# Nanobody design against a DUF971 domain-containing protein

Target, a DUF971 domain-containing protein from the Terrabacteria group: MKGSSRPVAFDARDRTTAVDLRRVGDKALEVDWKDGSTSVIGLWLIRVSCGCAVCCNELTGEPLLDPDTVPLDIRANRIAPVGNYAITFEWSDGHDTGIYPWELIRELAD

Starting nanobody, numbered sequentially: QVQLQESGGGLVQAGGSLRLSCAASGSISGAWSIGWYRQAPGKEREFVAGINIFGKTKYADSVKGRFTISRDNAKNTVYLQMNSLKPEDTAVYYCAVDAYWSFGPGTYEASLMDYWGQGTQVTVSS

Co-folded model of the target and the binder:
């Protein structure tokens, strides 16, 4: 049931399909989604949410990274796509092993 | 680490069309934005058209409706279809890549582009 003027029948994947990305100052990203919404997410929040093996216990899911150790002025020196499903960062603290699915980016913005 | 080579330039009558190609020697899948620029004699290089990694396009006002940028990632190639050409479109056309994101997609300041091609001449006769 698609193409209705009613707000029901959009593809659920549109909510986490990025169609544009912009910096907001030095410390945040703005993402336009295919569902027509826009999110603003702080770089610090993205960094502290890293799910890589250094930052998170792969077995238990428990965070290993202490957020207080991440500078509030963290910068993204490089941002690159990972397939069509995620982005990765080279952070100013030297960390570069995180993969951030668009689903995670959307979750952090909500 | 990306090398860029433009082609498809030449001499064309006003009202005619040309298609420029920009072939990349390295992968452009990691490039945030790819842009076309042009420089006429005695003028500063100016933005013409760009496409970001999501496929979103941007055009200078002077070329909107006449020029179309597109990308074929499998061929590592970006195209500029130029229709309804005017003598003021005469310039050397360059492609450029933003590989290191400082400001986000759609920021097409020439000073922010990391890699440039060598240019291809387009001459539009009246």
């Amino acid at each position: 049931m698609k193409g209705s003027s009613r707000p029901v029948a959009f593809d659920a994947r549109d909510r986490t399909t990025a169609v544009d990305l912009r910096r907001v100052g030095d410390k945040a990203l703005e993402v336009d989604w295919k569902d027509g919404s826009t999110s603003v997410i702080g770089l610090w929040l993205i960094r502290v949410s890293c799910g890589c093996a250094v930052c998170c216990n792969e077995l238990t899911g428990e965070p290993l990274l202490d957020p207080d150790t991440v500078p509030l002025d963290i910068r993204a020196n490089r941002i690159a796509p990972v397939g069509n499903y995620a982005i990765t960062f080279e952070w100013s603290d030297g960390h570069d092993t995180g993969i951030y699915p668009w689903e995670l980016i959307r979750e952090l913005a909500d | 680490q990306v090398q860029l080579q433009e082609s498809g330039g030449g001499l064309v009558q006003a009202g005619g069309s040309l298609r420029l190609s920009c072939a990349a020697s390295g992968s452009i899948s990691g490039a945030w934005s790819i842009g076309w620029y042009r420089q006429a004699p005695g003028k500063e290089r100016e933005f013409v058209a760009g496409i970001n990694i999501f496929g979103k396009t941007k055009y200078a006002d002077s070329v909107k409706g006449r020029f179309t940028i597109s990308r074929d990632n499998a061929k590592n190639t970006v195209y500029l279809q130029m229709n309804s050409l005017k003598p003021e479109d005469t310039a050397v056309y360059y492609c450029a890549v933003d590989a290191y994101w400082s400001f986000g997609p759609g920021t097409y300041e020439a000073s922010l582009m990391d890699y440039w091609g060598q240019g291809t001449q387009v001459t539009v006769s009246s």

All structures and binding changes described here are computational predictions, not experimental observations.

## The binder loops facing target R23, R78 and P81

The first variant, F103Y, added a hydroxyl to a CDR3 ring that only grazed target R23. It was predicted to be neutral, and the starting design remained the parent sequence. The tyrosine found no steady partner, so the hydroxyl apparently had little to offer.

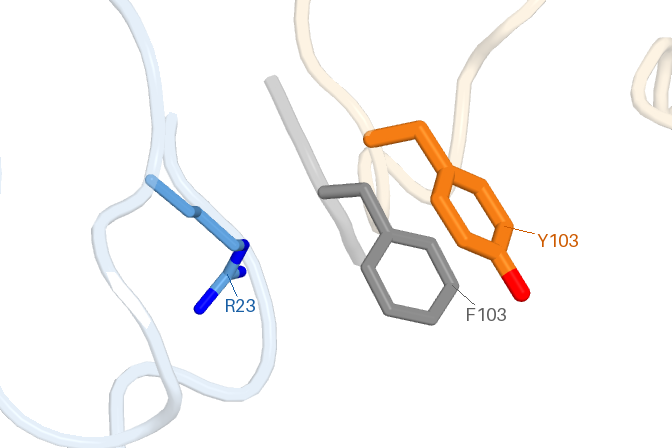
F103Y near target R23, with the old side chain in gray, the new one in orange and the target in blue. Throughout, dashed lines are the polar contacts of just the one model drawn; a bond that most other predictions lack is treated as absent in the text.

In CDR2, I53L altered a side chain resting on target P81. The prediction was again neutral, and isoleucine stayed. Leucine made the same contact, as might be expected of an equally large, nonpolar residue.

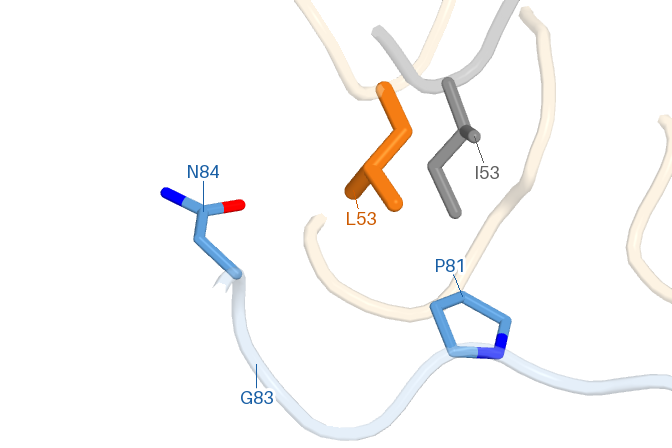
I53L beside target P81, G83 and N84.

Y100P removed a CDR3 ring that lay against target R78. This change was predicted to be beneficial and entered the parent sequence. The pose shifted, bringing P100 against target P81. Binder W101 left target L21, R22 and R23 for R78 and A80, while binder F103 gained a backbone hydrogen bond to target R23. Proline restricts the backbone and may have favored this new seating of the loop.

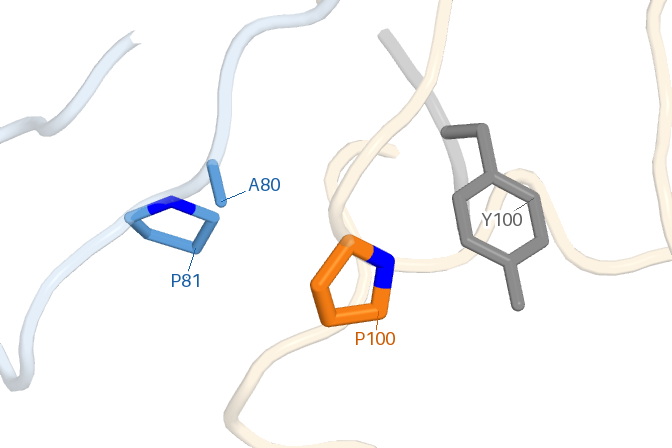
Y100P with target A80 and P81, the old binder overlaid on the new pose.

N52K+P105N replaced both a CDR2 hydrogen bond to target D20 and a CDR3 contact with target L21. The pair was predicted to be strongly deleterious and was discarded. No reliable pose emerged. Lysine may have been too long for its site, or asparagine too polar and flexible, but the effects could not be separated.

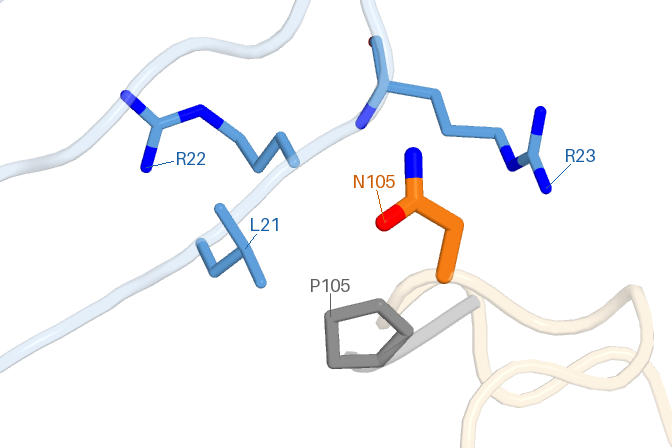
P105N with target L21, R22 and R23, the variant overlaid on the earlier pose.

I53S+F103W changed the residue on target P81 and the one now packed against and hydrogen-bonded to target R23. A strongly deleterious prediction ruled it out. S53 only brushed target P81 and N84, and W103 still lay against R23 but without the backbone hydrogen bond. Either loss could have mattered.

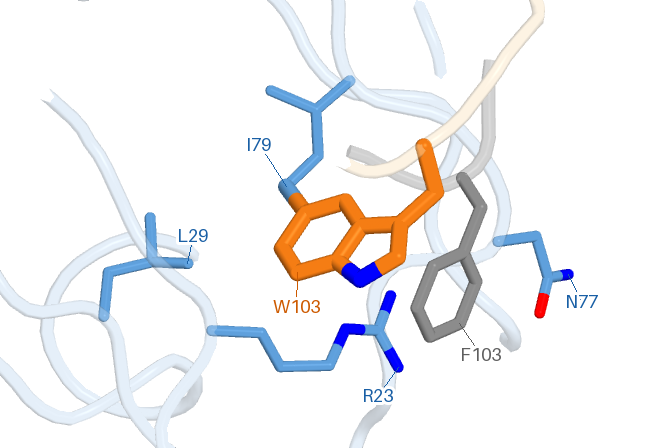
F103W among target R23, L29, N77 and I79.

G30M put a long side chain on a CDR1 glycine that lightly touched target P81. It too was predicted to be strongly deleterious, so glycine remained. Methionine made only glancing contact with target A80 and P81, and the pose moved, costing binder W101 its contact with A80 and binder F103 its hydrogen bond to target R23. The added bulk may have unseated CDR3.

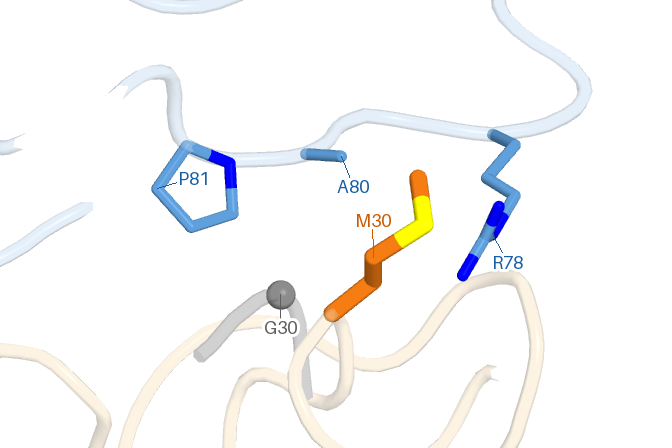
G30M with target R78, A80 and P81, the old binder overlaid on the new pose.

## The target strand around D20 and its neighbors

K56R+G104R changed a CDR2 lysine, which formed a salt bridge with target D20 near the like-charged R22, and a CDR3 glycine that skimmed target R23. The combination was predicted to be strongly beneficial, and both changes joined the parent sequence.

R56 bridged to target D32 as well as D20, though still close to R22, and R104 packed against target R23 despite their shared charge. Binder W101 gained contact with target I79, while binder P105 left target L21. Arginine's broad, charged tip suits a pair of carboxylates, but the added packing at 104 could also explain the gain.

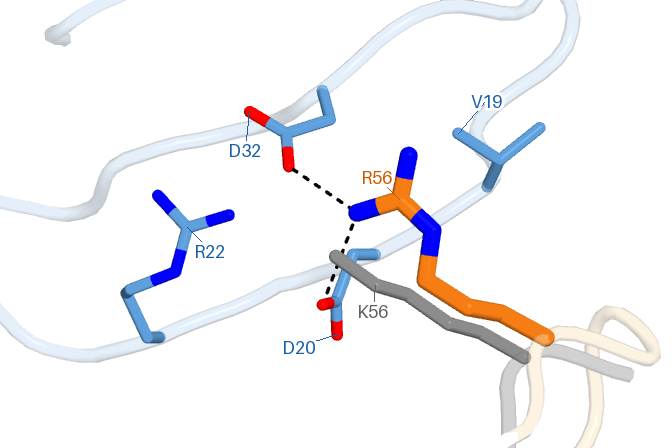
K56R with target V19, D20, R22 and D32.

K58Y replaced a CDR2 lysine that had no steady target contact. Predicted to be strongly deleterious, it was dropped. Y58 hydrogen-bonded to target D20 and binder P105 regained target L21, but the R56 salt bridge to D20 disappeared. Binder W32 also lost target I87, and binder W101 lost target I79. Tyrosine probably competed with R56 for the aspartate, making the new bond a poor trade.

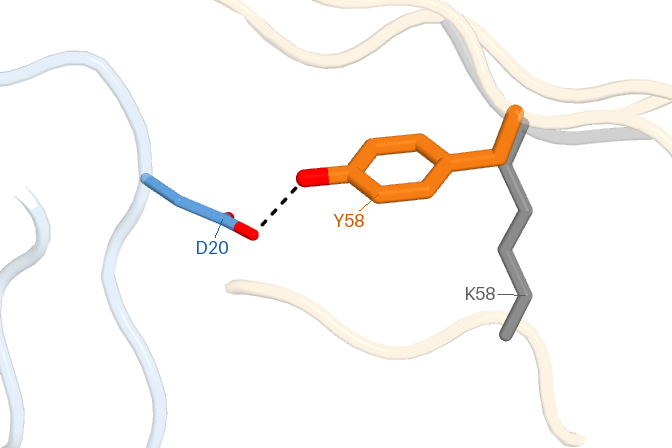
K58Y beside target D20.

G106I introduced a branched side chain where CDR3 passed lightly over target L21. The predicted effect was strongly deleterious, and glycine was retained. The complex had no dependable pose, perhaps because the loop needs glycine's small size or backbone freedom here.

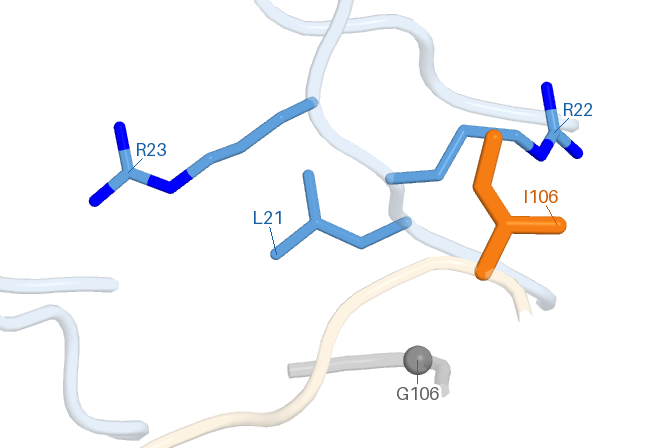
G106I with target L21, R22 and R23, the variant overlaid on the earlier pose.

F54L shrank the CDR2 residue that covered target A18, V19, D20 and W102. This variant was also rejected, with a strongly deleterious prediction. It could not be placed confidently, suggesting that this patch needs a broad, flat ring and that nonpolar character alone is insufficient.

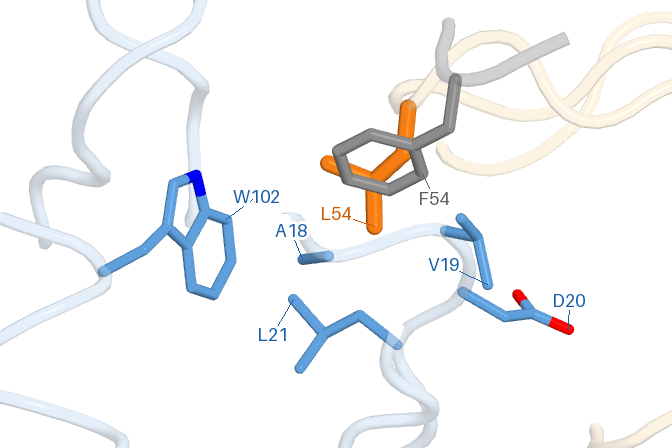
F54L with target A18, V19, D20, L21 and W102.

## The CDR2 face, from target P81 to D20

I53L+P100S altered the isoleucine on target P81 and the proline that by now only grazed target I79, A80 and P81. Together the changes were predicted to be strongly deleterious, and neither was kept. No convincing pose was found. The earlier tolerance of I53L points toward the loss of proline's rigidity, although that result came from a different parent sequence and pose.

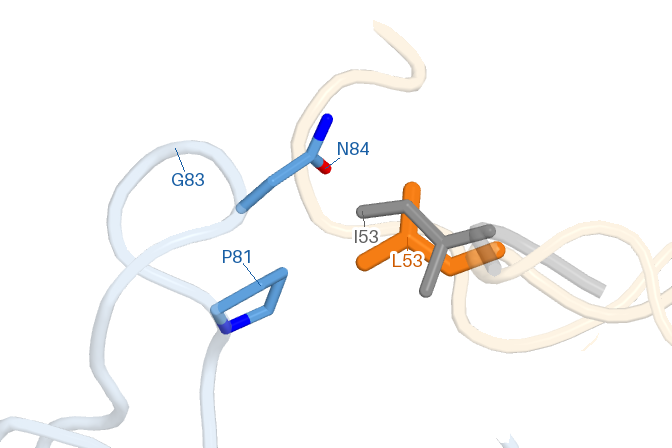
I53L with target P81, G83 and N84.

R56H replaced the arginine that packed on target D20 and bridged to D20 and D32. Histidine was predicted to be deleterious and was not adopted. It made only faint contact with target V19 and D20, while binder K58 took up a salt bridge to D20. Shorter and mostly uncharged, histidine seems a poor partner for these aspartates, and K58 apparently could not fully compensate.

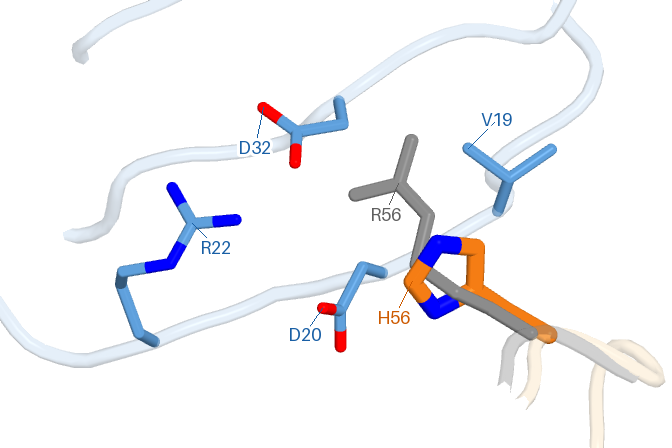
R56H with target V19, D20, R22 and D32.

R56W exchanged the same salt-bridging arginine for a large aromatic residue. Here the prediction was strongly deleterious, so R56 stayed. The pose became uncertain, plausibly because tryptophan brings rigid bulk to the acidic site without any balancing charge.

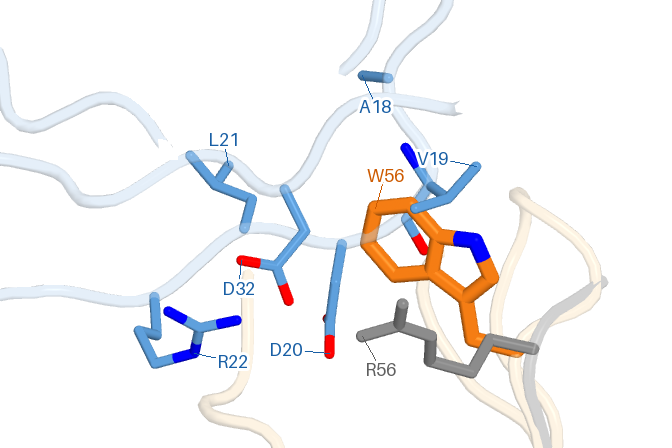
R56W with target A18, V19, D20, L21, R22 and D32, the variant overlaid on the earlier pose.

N52Y+R104Q changed the asparagine hydrogen-bonded to target D20 and the V19 backbone, along with the arginine lying against target R23. The variant was predicted to be deleterious and was set aside. Y52 packed on and hydrogen-bonded to D20, but its backbone partner became target L21. Q104 scarcely reached R23, binder F103 moved its packing from R23 to target R78, and binder P105 returned to L21. Looser packing around R23 may have contributed, though neither change was tested alone.

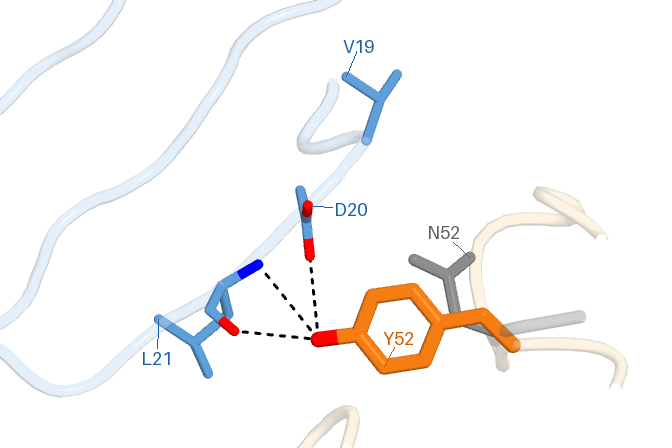
N52Y with target V19, D20 and L21.

I53M placed a longer, unbranched side chain at the contact with target P81. It was predicted to be strongly deleterious, leaving the parent sequence unchanged. Methionine still rested on P81, but binder W32 lost target I87. That small difference does not readily explain so large an effect, although a compact side chain may hold the neighborhood together better.

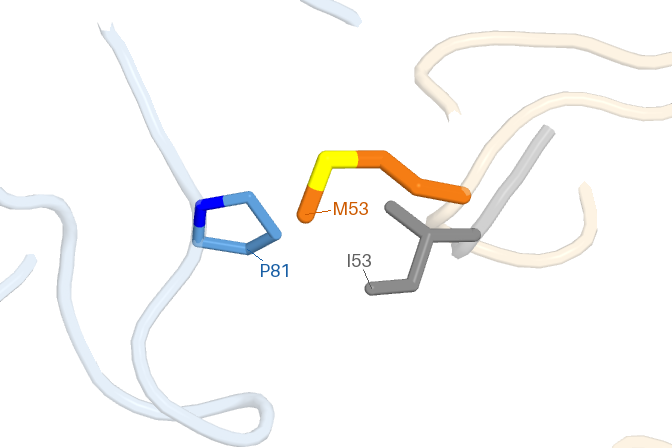
I53M against target P81.

## The interface margins and the contacts at target D20 and R23

G30N+D98E changed the CDR1 glycine near target P81 and a CDR3 aspartate with no steady target contact. The pair was predicted to be beneficial and became part of the parent sequence. N30 still only brushed P81, and E98 had no steady partner, so the contacts do not explain the gain. An effect on loop shape is possible, but neither change can be credited individually.

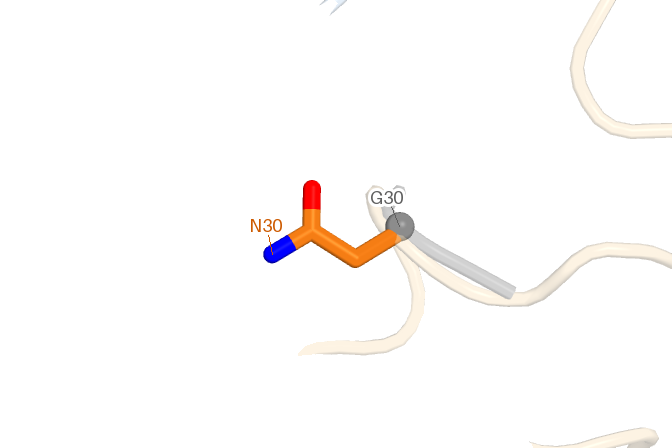
G30N, with no target residue close enough to be drawn.

R56K+F103P replaced the arginine bridging target D20 and D32 and the phenylalanine that packed against and hydrogen-bonded to target R23. The predicted result was neutral, and the parent sequence stood. K56 kept the bridges to D20 and D32, and P103 kept the backbone hydrogen bond. Positions 103 and 104 no longer packed on R23, while binder P100 settled against target P81. This suggests that positive charge and reach matter more at 56 than arginine itself.

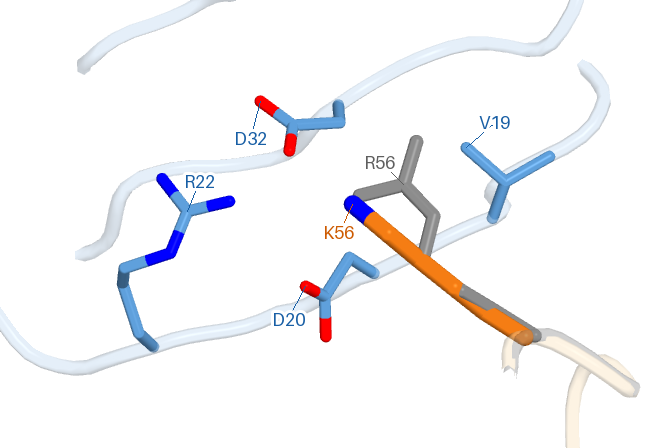
R56K with target V19, D20, R22 and D32.

K58Y was then tried in the updated parent sequence, where the lysine still lacked a steady contact. Its predicted effect was deleterious, though less severe than before, and it was again dropped. Y58 hydrogen-bonded to target D20 while binder R56 lost its packing there, consistent with competition for that residue.

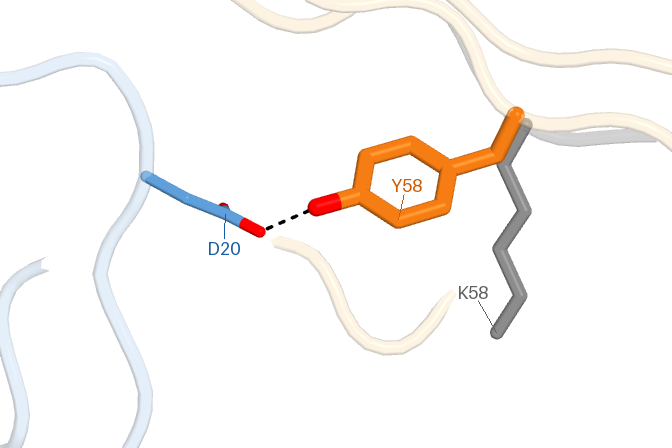
K58Y next to target D20.

F103R swapped the ring lying against target R23 for a positively charged side chain. The change was predicted to be neutral, so phenylalanine was kept. R103 lost the packing but preserved the backbone hydrogen bond, suggesting that the main chain does most of the work here.

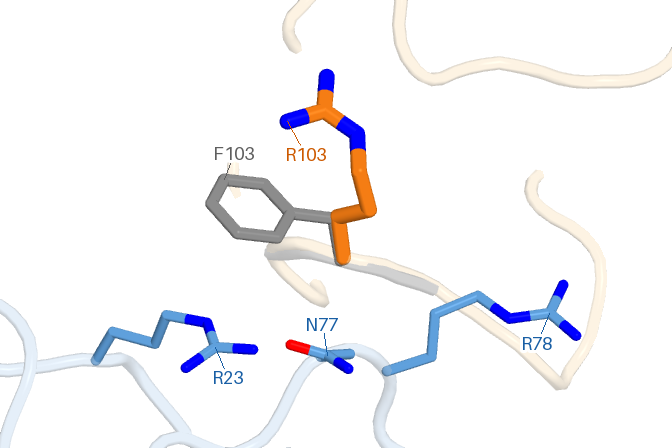
F103R with target R23, N77 and R78.

## The assembled interface

The best design carried G30N+K56R+D98E+Y100P+G104R. It had a confidently modelled interface and was predicted to bind far better than the starting nanobody.

Final sequence: QVQLQESGGGLVQAGGSLRLSCAASGSISNAWSIGWYRQAPGKEREFVAGINIFGRTKYADSVKGRFTISRDNAKNTVYLQMNSLKPEDTAVYYCAVEAPWSFRPGTYEASLMDYWGQGTQVTVSS

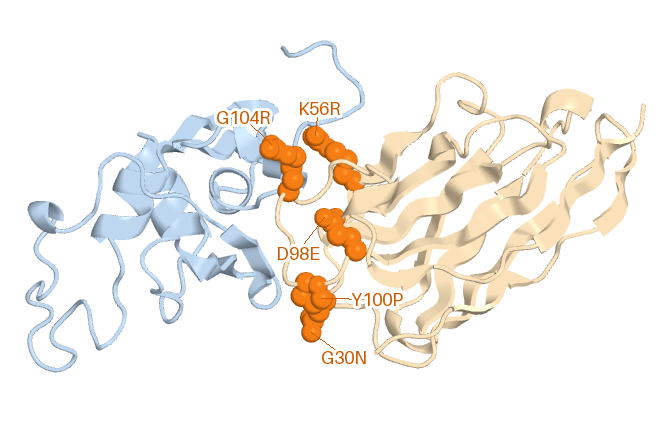
The final complex, with the target in pale blue, the binder in pale orange and side chains that differ from the start as orange spheres.

The predictions favor aromatic coverage of the target's exposed strands. Binder F54 covered target A18, V19, D20 and W102, and leucine did not substitute for it. Binder W32 lay over target L21 and I79 through P81, and binder W101 over target R78 through A80 and T88 through E90. Both W32 and binder S102 hydrogen-bonded to the target I79 backbone, although W32, W101 and S102 were never varied.

At target D20 and D32, the predictions favor a long, positively charged residue at binder position 56, supported by N52 bonding to D20 and the V19 backbone. Target P81 suits a compact, branched, nonpolar residue at 53. CDR3 fared best with proline at 100 and 105, arginine at 104 and glycine at 106. Position 103 accepted varied side chains, with its backbone bond to target R23 appearing more important than its ring.

The predictions argue against histidine or tryptophan at binder position 56, tyrosine at 58, methionine at 30 or 53, and a bulky branched residue at 106. A new contact is unlikely to help if it disturbs the charge pairing at target D20 or the seating of CDR3.